# An antibody Fv against a tail fiber assembly protein

The starting design is an antibody Fv, a paired heavy and light variable domain, modelled against a tail fiber assembly protein from Enterobacter sp. R1(2018).

Target sequence: MYFFSNQDGGFYPEDTLKYCKSIGALPDDLVEVSADEYDEFTGANPDGKLPRYNKKMLWVDAPPIQYTREQLIMQAQQKKTAFMVTANQSIAPLQDAIDLGIATEREVACLQLWKKYRVELNRIDTSLAPDIDWPTSPA

Starting design: VH: EVQLVQSGAEVKKPGESLKISCQSSGYYFNYYAIGWVRQMPGKGLEWMGIIFPRRDVIRYSPSFQGQVTISADKSISTAYLQWSSLKASDTAMYYCVRDSFGHSMRAIDYWGQGTLVTVSS VL: AIQLTQSPSSLSASVGDRVTITCRASQGVYRYLAWYQQKPGKAPKLLIYDASKLQSGVPSRFSGSGSGTDFTLTISSLQPEDFATYYCQQNIELPFTFGGGTKVEIK

Predicted structure:
Amino acid sequence: MYFFSNQDGGFYPEDTLKYCKSIGALPDDLVEVSADEYDEFTGANPDGKLPRYNKKMLWVDAPPIQYTREQLIMQAQQKKTAFMVTANQSIAPLQDAIDLGIATEREVACLQLWKKYRVELNRIDTSLAPDIDWPTSPA
Amino acid sequence: EVQLVQSGAEVKKPGESLKISCQSSGYYFNYYAIGWVRQMPGKGLEWMGIIFPRRDVIRYSPSFQGQVTISADKSISTAYLQWSSLKASDTAMYYCVRDSFGHSMRAIDYWGQGTLVTVSS
Amino acid sequence: AIQLTQSPSSLSASVGDRVTITCRASQGVYRYLAWYQQKPGKAPKLLIYDASKLQSGVPSRFSGSGSGTDFTLTISSLQPEDFATYYCQQNIELPFTFGGGTKVEIK
């Protein structure tokens, strides 16, 4: 037996109800749904759709996620920082190989691609989020 | 597109504090739980704990209870994992995860890229 | 906490082989078991949820079966990109424990 909550858009199999209640994770708007509805609506969502209950389970249009300008800038800042960390970690061993005079031609070429990528990342102005043209990672 | 973007790698000394972040985007933050998973070097996956932002519910694995603090800021769709005093044994990769517990799929359907924490003298 | 024991801990196989990995739970977990693939240096990704349901975008050569305490992940025809470590996880009760992992190496 399966249940659905419009509050959080989630399904709750009967076997999980007691446990979910005990940890305070159980919504108070559960409705019973069929096993066929559970199977149909727990698969991949159709593009732009969310599961909702109105007399039966339905696929409804998902409202766009609304982010504030501050949230969009913060998302971009974290993305830039994470990409910079990846670039620095990729560059370090390649630079070591060059510094020791043991770099292969492939390592020299790879280093050039990563350095170009890092320069492009550094130039990203995150205050322009969401209108950011992210450079393509070499890897 | 669903993304979990974690803060960058950290190098710390024993006794120092640390707070790492996991910023979610591309989905309704309050609809899902965010969990944390540890992977020590060369080892398997360890479930640390979970936060349900909609209900302000936080639960820890017994192994991590009192060792870390899990929190979230719903206004910026961000979850945190925090230590008040790091130990060398805290050296590991830390993943934030979207847990579909109480949602359409009962599994971890999205993983952050990981935050490597190194604690050494 | 519910313990998950994976077998084998590692294996080597040839491209095209059928590979079977098992996960045994210390108590019944119904069908609330997931399988993950982790390649070196990468975060894990979800393959199978609810014991046997294939995550979107996962190749059909992966399948899961079992319920209760005994579960199996099968790769019907191993491909070179399937070199990875595989983990099971139970999702019935906290802590949502993982199995110890199975490393699959291509001969």
């Amino acid at each position: 037996m399966y249940f659905f909550s419009n509050q959080d858009g989630g399904f709750y199999p009967e076997d999980t109800l007691k446990y979910c209640k005990s940890i305070g994770a159980l919504p108070d708007d559960l409705v019973e749904v069929s096993a066929d509805e559970y199977d149909e609506f727990t698969g991949a969502n159709p593009d732009g759709k969310l599961p909702r209950y109105n007399k039966k389970m339905l696929w409804v249009d998902a409202p766009p996620i609304q982010y504030t300008r501050e949230q969009l800038i913060m998302q971009a800042q974290q993305k830039k920082t994470a990409f910079m960390v990846t670039a620095n970690q990729s560059i370090a061993p390649l630079q070591d190989a060059i510094d020791l005079g043991i770099a292969t031609e492939r390592e020299v070429a790879c280093l050039q691609l990563w350095k170009k990528y890092r320069v492009e990342l550094n130039r990203i102005d995150t205050s322009l989020a969401p209108d950011i043209d992210w450079p393509t990672s070499p890897a | 597109e669903v993304q979990l973007v974690q803060s960058g790698a950290e190098v710390k000394k024993p006794g120092e504090s640390l707070k790492i972040s996991c910023q979610s985007s591309g989905y309704y933050f309050n609809y899902y739980a965010i969990g944390w998973v540890r992977q020590m070097p060369g080892k398997g996956l360890e479930w640390m704990g979970i936060i349900f932002p909609r209900r302000d519910v936080i639960r820890y694995s017994p192994s991590f209870q009192g060792q870390v603090t899990i929190s979230a800021d719903k206004s910026i769709s961000t979850a945190y994992l925090q230590w008040s005093s790091l130990k060398a044994s805290d050296t590991a990769m830390y993943y934030c995860v979207r847990d579909s517990f109480g949602h359409s799929m009962r599994a971890i359907d999205y993983w952050g890229q990981g935050t490597l924490v190194t604690v050494s003298s | 906490a519910i313990q998950l024991t994976q077998s084998p801990s590692s294996l080597s196989a040839s491209v095209g082989d059928r590979v079977t990995i098992t996960c045994r739970a210390s108590q019944g977990v119904y069908r609330y078991l997931a399988w993950y693939q982790q390649k070196p240096g990468k975060a894990p990704k979800l393959l199978i949820y609810d014991a046997s349901k294939l995550q979107s975008g996962v190749p059909s050569r992966f399948s899961g079966s079992g319920s209760g305490t005994d579960f199996t992940l099968t790769i019907s025809s191993l491909q070179p990109e399937d070199f990875a470590t595989y983990y099971c996880q139970q999702n019935i009760e906290l802590p949502f424990t993982f199995g110890g992992g199975t490393k699959v190496e291509i001969k």

All structures and binding effects here are model predictions, and experiments might show otherwise. Binder residues are labelled heavy or light, and numbering runs sequentially along each chain rather than following an antibody scheme.

The heavy chain supplies most of the interface. CDR-H1 lies against target Leu50, Pro63 and Ile65, while nearby framework meets the target helix carrying Gln71 and Gln78. CDR-H2 covers target Ile23 to Pro27, and CDR-H3 reaches target Gly9, Gly10 and Tyr19. The light chain sits mainly around target Asp15 and Tyr19. This design is the current lead as the steps begin.

## 1. Heavy Tyr28 to Val

In the computational screen, heavy Tyr28 to Val is predicted to weaken binding. This CDR-H1 tyrosine rests against target Leu50 and Ile65 and hydrogen-bonds to the backbone of target Pro63. Valine only touches Pro63. It probably lacks the reach to cover the nonpolar patch, and it has no hydroxyl for the bond. Tyrosine stays.

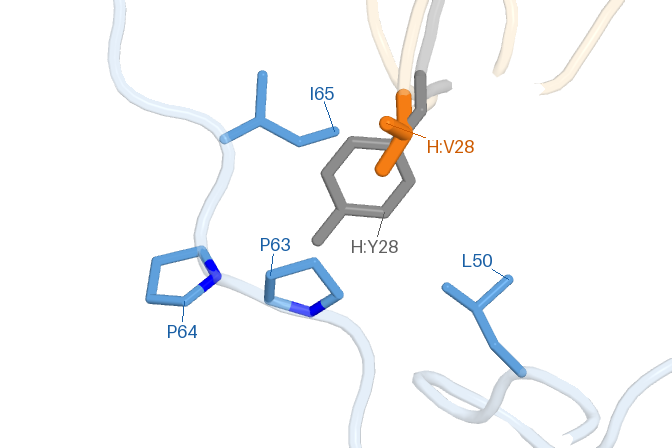
Heavy Tyr28 to Val, with the old side chain gray, the new one orange, and target Leu50, Pro63, Pro64 and Ile65 blue. These views use one predicted model apiece and draw its polar contacts as dashes; the discussion ignores those that don't recur across predictions.

## 2. Heavy Val57 to Glu

Predicted binding under heavy Val57 to Glu is impaired. In CDR-H2, valine lies against target Gly24, whereas glutamate finds no lasting partner. Heavy Phe52 also loses its contact with target Ile23 and Ala25. A charged group seems poorly suited to this uncharged surface, and the mutation is dropped.

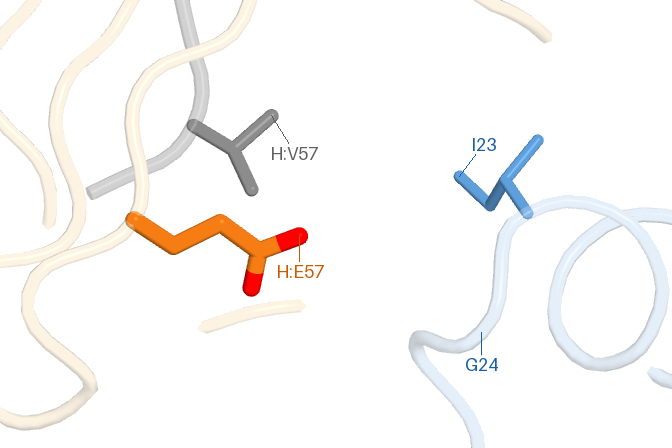
Heavy Val57 to Glu, beside target Ile23 and Gly24.

## 3. Heavy Val57 to Leu, light Tyr30 to Arg, light Tyr32 to Asn

For this binder, combining heavy Val57 to Leu, light Tyr30 to Arg and light Tyr32 to Asn is expected to hinder binding. The leucine meets target Ala25 instead of Gly24. In CDR-L1, the arginine keeps its predecessor's contact with target Asp15 and adds a salt bridge. The asparagine, however, gives up light Tyr32's packing against target Pro13, Asp15 and Thr16 and its hydrogen bond to Asp15. That loss may outweigh the new charge pair, though the mutations are not tested separately. None is kept.

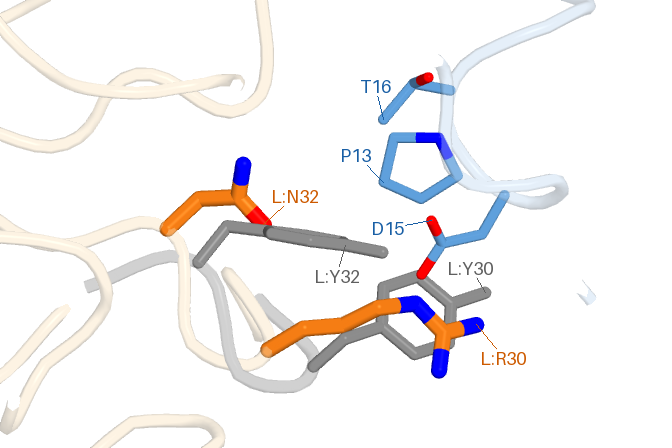
Light Tyr32 to Asn and Tyr30 to Arg, with target Pro13, Asp15 and Thr16.

## 4. Light Tyr49 to Arg, light Leu94 to Phe

Light Tyr49 to Arg with light Leu94 to Phe: essentially no change in predicted binding. Light position 49, in the framework, only grazes target Thr42 and Gly43 with either side chain. In CDR-L3, phenylalanine retains leucine's backbone hydrogen bond to target Tyr19 and its contact with Ile23, but no longer packs against Tyr19. The pair appears tolerated, and the current lead stands.

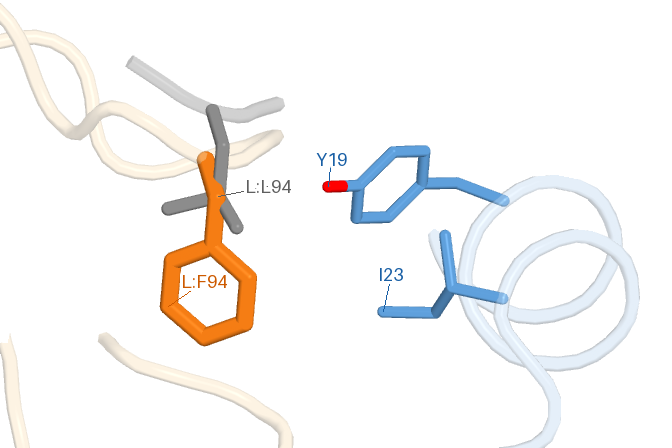
Light Leu94 to Phe, with target Tyr19 and Ile23.

## 5. Heavy Val57 to Ala, heavy Phe101 to Gly, light Tyr30 to Thr

Next come heavy Val57 to Ala, heavy Phe101 to Gly and light Tyr30 to Thr. The prediction: reduced binding. In CDR-H3, phenylalanine presses against target Tyr19, Cys20 and Ile23, while glycine merely brushes Gly10 and Phe11. The alanine loses target Gly24, and the threonine scarcely reaches target Asp15. Every side chain shrinks, so lost packing is a plausible cause, with no single mutation isolated. All are discarded.

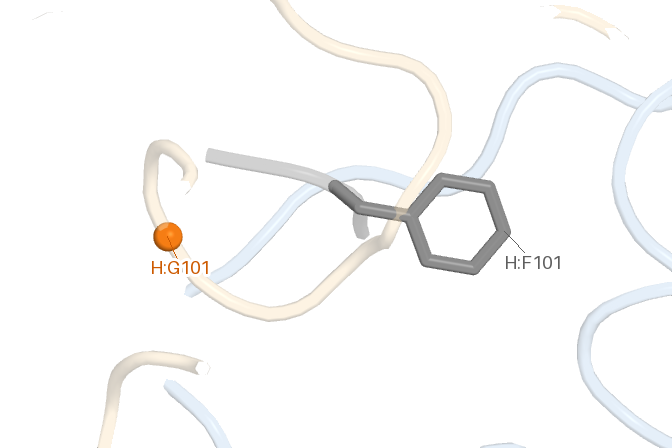
Heavy Phe101 to Gly, with the old binder laid onto the new pose and no target residue close enough to draw.

## 6. Heavy Tyr27 to Phe, Tyr28 to Ile and Phe52 to Gly

The variant with heavy Tyr27 to Phe, Tyr28 to Ile and Phe52 to Gly seems, in the model, to bind about as strongly as the current lead. Heavy position 27 stays at the edge of target Ile65. Isoleucine trades tyrosine's contacts for packing against target Pro63, and glycine gives up target Ile23 and Ala25.

New heavy framework contacts with target Tyr67, Gln71 and Gln78 may compensate. Neither heavy Tyr28 nor heavy Phe52 appears indispensable in this combination, but the current lead is unchanged.

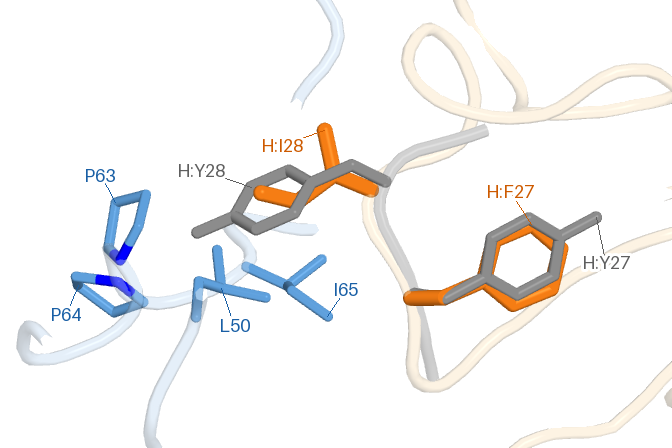
Heavy Tyr28 to Ile and Tyr27 to Phe, with target Leu50, Pro63, Pro64 and Ile65.

## 7. Light Phe96 to Tyr

In the screen, light Phe96 to Tyr is predicted to strengthen binding. The mutation adds a hydroxyl in CDR-L3, yet neither ring makes a steady target contact at this step, so local contacts do not explain the gain. Elsewhere, heavy Ser25 meets target Tyr67, and heavy Ile76 and Ser77 engage target Gln71, so the effect may be indirect. Light Tyr96 joins the current lead.

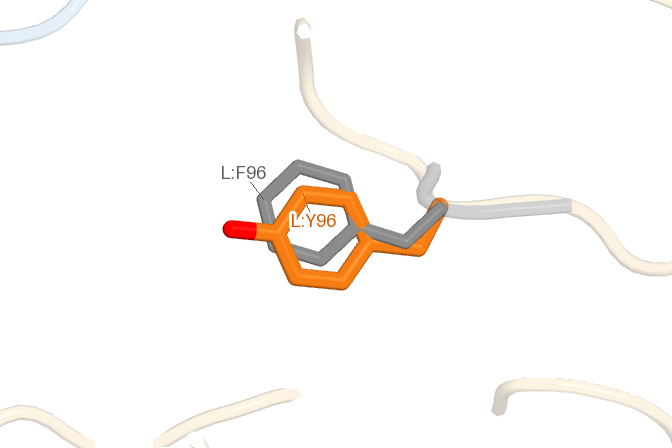
Light Phe96 to Tyr, with no target residue near enough to draw.

## 8. Heavy Tyr31 to Phe and Phe101 to Val

Modelled binding under heavy Tyr31 to Phe and Phe101 to Val is improved. In CDR-H1, removing the hydroxyl costs a hydrogen bond to target Arg52, but the ring now lies along target Gln7 and Gly9 as well as Asp8. In CDR-H3, valine sits against target Tyr19, whereas the current lead's phenylalanine meets Cys20, Ile23 and Ala25. Heavy Arg106 also gains contact with target Tyr19 and a hydrogen bond to Thr16. Smaller nonpolar side chains may let the loops settle better, though either mutation could be responsible. Both are carried forward.

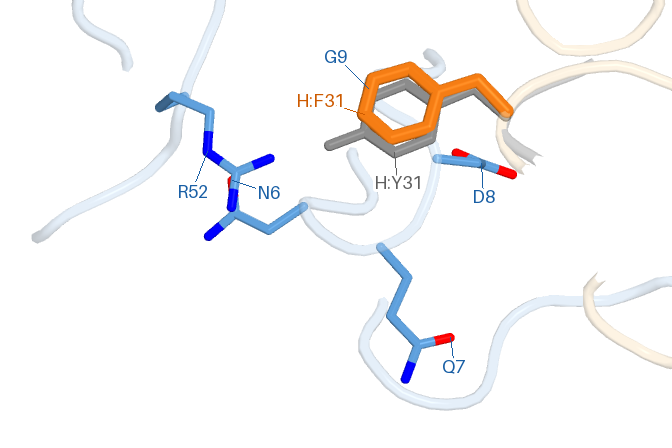
Heavy Tyr31 to Phe, with target Asn6, Gln7, Asp8, Gly9 and Arg52.

## 9. Heavy Tyr28 to Met and Arg59 to Lys

For this binder, heavy Tyr28 to Met with Arg59 to Lys hinders predicted binding. Methionine touches target Pro63 but loses the hydrogen bond there, along with target Leu50 and Ile65. In CDR-H2, lysine rests against target Ile23 without arginine's bond to its backbone. Both mutations remove a bond to the target's main chain, and either may contribute. Neither is kept.

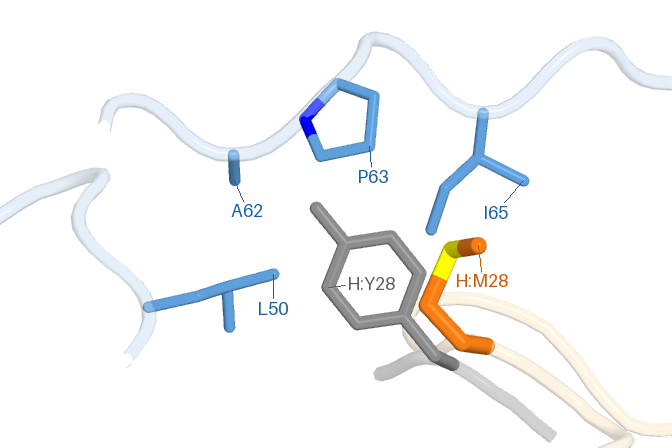
Heavy Tyr28 to Met, with target Leu50, Ala62, Pro63 and Ile65.

## 10. Heavy Val57 to Lys, light Ile92 to Phe

Heavy Val57 to Lys with light Ile92 to Phe: a worse predicted binder. Lysine only skims target Gly24, and heavy Phe52 and Arg55 lose contact with target Ile23 and Pro27, respectively. Light position 92, in CDR-L3, stays on the fringe of target Tyr19. The resemblance to step 2 suggests that a long, charged side chain unsettles CDR-H2, although the light mutation may share the cost. The current lead stands.

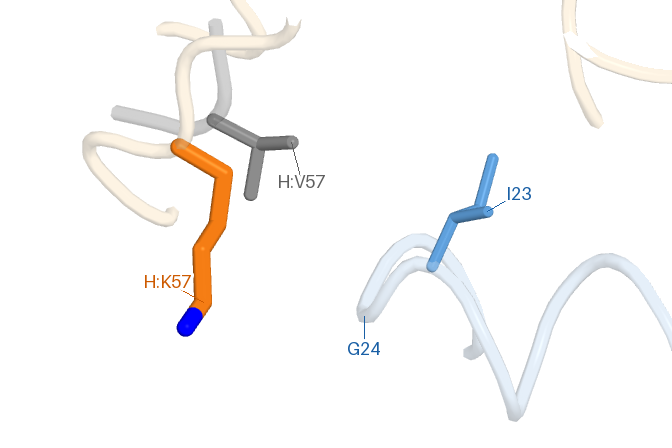
Heavy Val57 to Lys, beside target Ile23 and Gly24.

## 11. Heavy Tyr27 to Gln, light Ile92 to Phe

Now consider heavy Tyr27 to Gln with light Ile92 to Phe. The prediction: greatly reduced binding. The original residues make only glancing contact with target Ile65 and Tyr19, respectively, and the variant cannot be placed reliably on the target, so its contacts offer no explanation. Perhaps the ring at heavy position 27, preserved in step 6, supports the shape of CDR-H1. Both mutations are dropped.

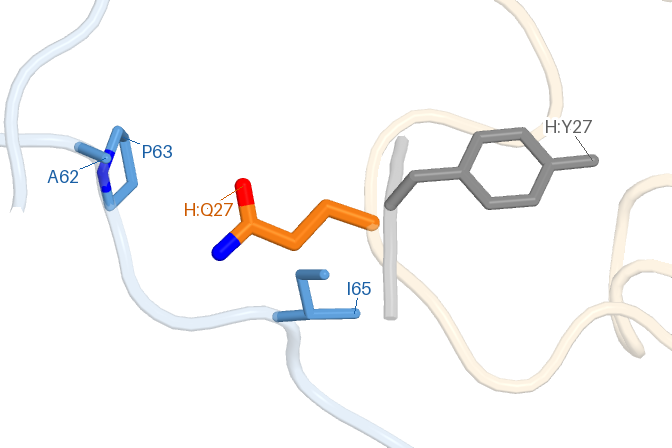
Heavy Tyr27 to Gln, with the variant laid onto the earlier design's pose near target Ala62, Pro63 and Ile65.

## 12. Heavy Tyr28 to Pro, Arg54 to Lys and Arg59 to His

The variant with heavy Tyr28 to Pro, Arg54 to Lys and Arg59 to His is computed to bind far less strongly than the current lead. Of tyrosine's partners, proline keeps only target Leu50. In CDR-H2, lysine retains the bond to target Gln7's backbone but loses the packing, and histidine touches target Ile23 without arginine's hydrogen bond. The binder shifts, and heavy Phe31 leaves target Gln7 and Asp8. Proline's restricted backbone may distort CDR-H1, but its share is unknown. Nothing is carried forward.

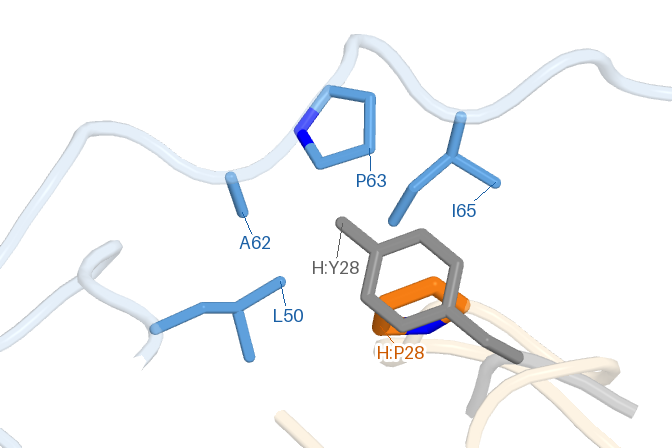
Heavy Tyr28 to Pro, with target Leu50, Ala62, Pro63 and Ile65.

## 13. Heavy Phe52 to Asp

In the screen, heavy Phe52 to Asp is predicted to weaken binding sharply. The ring covers target Ile23 and Ala25, while aspartate holds no stable contact. The Fv moves, and heavy Phe31 loses target Gln7, Asp8 and Gly9. Since glycine is tolerated here in step 6, losing the ring may be only part of the cause. A negative charge beside a nonpolar patch probably adds a cost of its own. Phenylalanine stays.

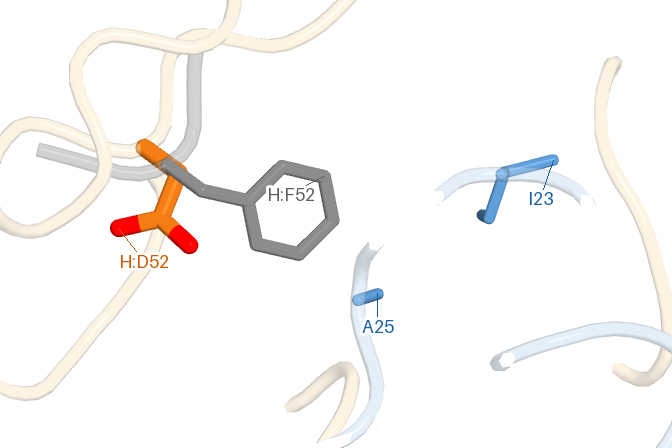
Heavy Phe52 to Asp, with target Ile23 and Ala25.

## 14. Heavy Tyr27 to Ile and Ser104 to Thr

Predicted binding under heavy Tyr27 to Ile and Ser104 to Thr is severely impaired. Isoleucine, like tyrosine, hardly reaches target Ile65. In CDR-H3, threonine loses serine's contact with target Thr42 and just brushes Tyr38. The pose changes, with heavy Phe52, Val57 and Val101 losing target Ile23, Gly24 and Tyr19, respectively. Either the missing CDR-H1 ring or the added CDR-H3 branch could reshape a loop. The current lead remains.

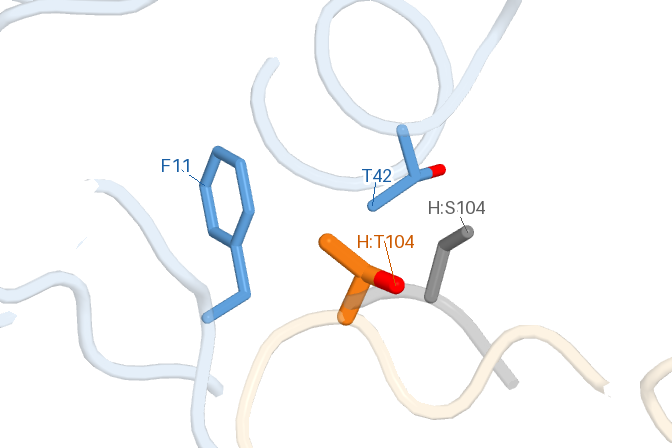
Heavy Ser104 to Thr, with target Phe11 and Thr42.

## 15. Heavy Gly102 to Asn, Ser104 to Gly and Met105 to His

For this binder, heavy Gly102 to Asn, Ser104 to Gly and Met105 to His together help predicted binding. Asparagine keeps the main-chain hydrogen bond with target Phe11 and adds packing against Tyr12. The new glycine gives up target Thr42, but its backbone bonds to the Phe11 backbone and to target Tyr38. Heavy position 105 has no steady partner before or after.

Glycine's flexibility may let CDR-H3 pair more closely with the target strand, though the gain belongs to the set. All three mutations enter the current lead.

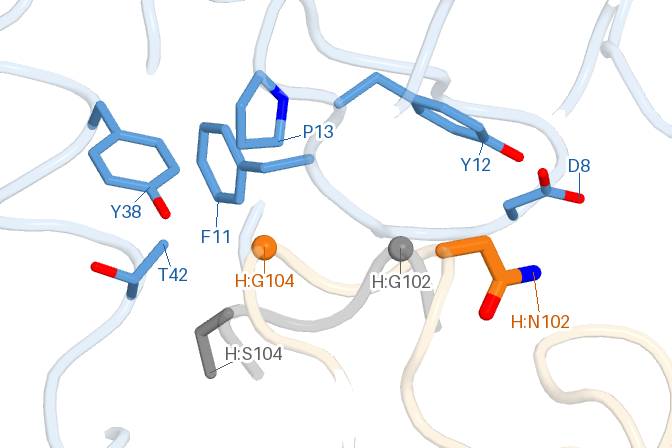
Heavy Gly102 to Asn and Ser104 to Gly, with target residues including Phe11, Tyr12, Tyr38 and Thr42.

## 16. Light Glu93 to Asp and Leu94 to Gly

Light Glu93 to Asp with Leu94 to Gly: about the same predicted binding. Either acidic residue only grazes target Tyr19. Glycine loses leucine's packing against target Tyr19 and Ile23, and the hydrogen bond that light Tyr96 now makes to Tyr19 in the current lead disappears. The contacts do not explain why this costs so little. The mutations are not adopted.

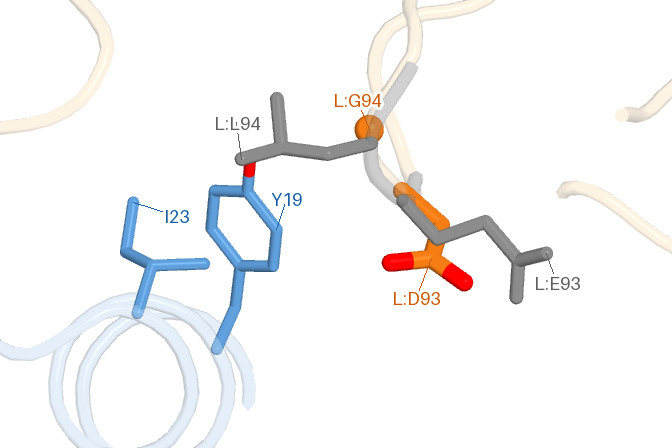
Light Leu94 to Gly and Glu93 to Asp, with target Tyr19 and Ile23.

## The resulting design

The best design comes from step 15 and is predicted to bind far better than the start, with a confidently modelled interface. It carries light Phe96 to Tyr and heavy Tyr31 to Phe, Phe101 to Val, Gly102 to Asn, Ser104 to Gly and Met105 to His.

Final design: VH: EVQLVQSGAEVKKPGESLKISCQSSGYYFNFYAIGWVRQMPGKGLEWMGIIFPRRDVIRYSPSFQGQVTISADKSISTAYLQWSSLKASDTAMYYCVRDSVNHGHRAIDYWGQGTLVTVSS VL: AIQLTQSPSSLSASVGDRVTITCRASQGVYRYLAWYQQKPGKAPKLLIYDASKLQSGVPSRFSGSGSGTDFTLTISSLQPEDFATYYCQQNIELPYTFGGGTKVEIK

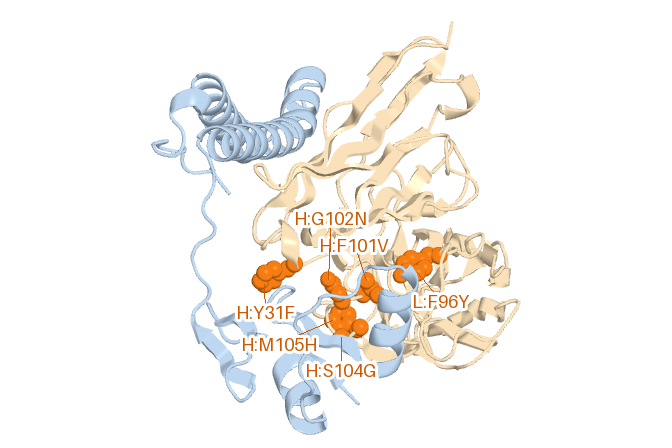
The whole final complex, with the target pale blue, the binder pale orange and side chains that differ from the start as orange spheres.

## What this target wants from a binder

The predictions favor main-chain pairing with the target strand at Phe11, surrounded by nonpolar packing. In CDR-H3, heavy Asn102 and Gly104 supply that pairing, heavy His103 bonds to the backbone of target Asp8 and Gly9, and a compact heavy Val101 meets target Tyr19. The mutations in this loop are supported only in combinations, whereas light Tyr96 helps on its own and ultimately bonds to target Tyr19.

In CDR-H1, the favored residues are aromatic: heavy Tyr28 across target Leu50 and Ile65, heavy Phe31 along target Gln7 to Gly9, and probably a ring at heavy position 27. In CDR-H2, the predictions favor nonpolar heavy Phe52 and Val57 over target Ile23 to Ala25, flanked by heavy Arg54, Arg55 and Arg59 bonding to the target backbone. Light Tyr32 appears worth keeping against target Asp15, while light positions 49, 93 and 94 tolerate the mutations tried.

The clearest things to avoid are a negative charge at heavy position 52 or 57 and valine at heavy position 28. Grouped mutations also suggest caution with a nonaromatic residue at heavy position 27, proline at 28, glycine at 101 and threonine at 104.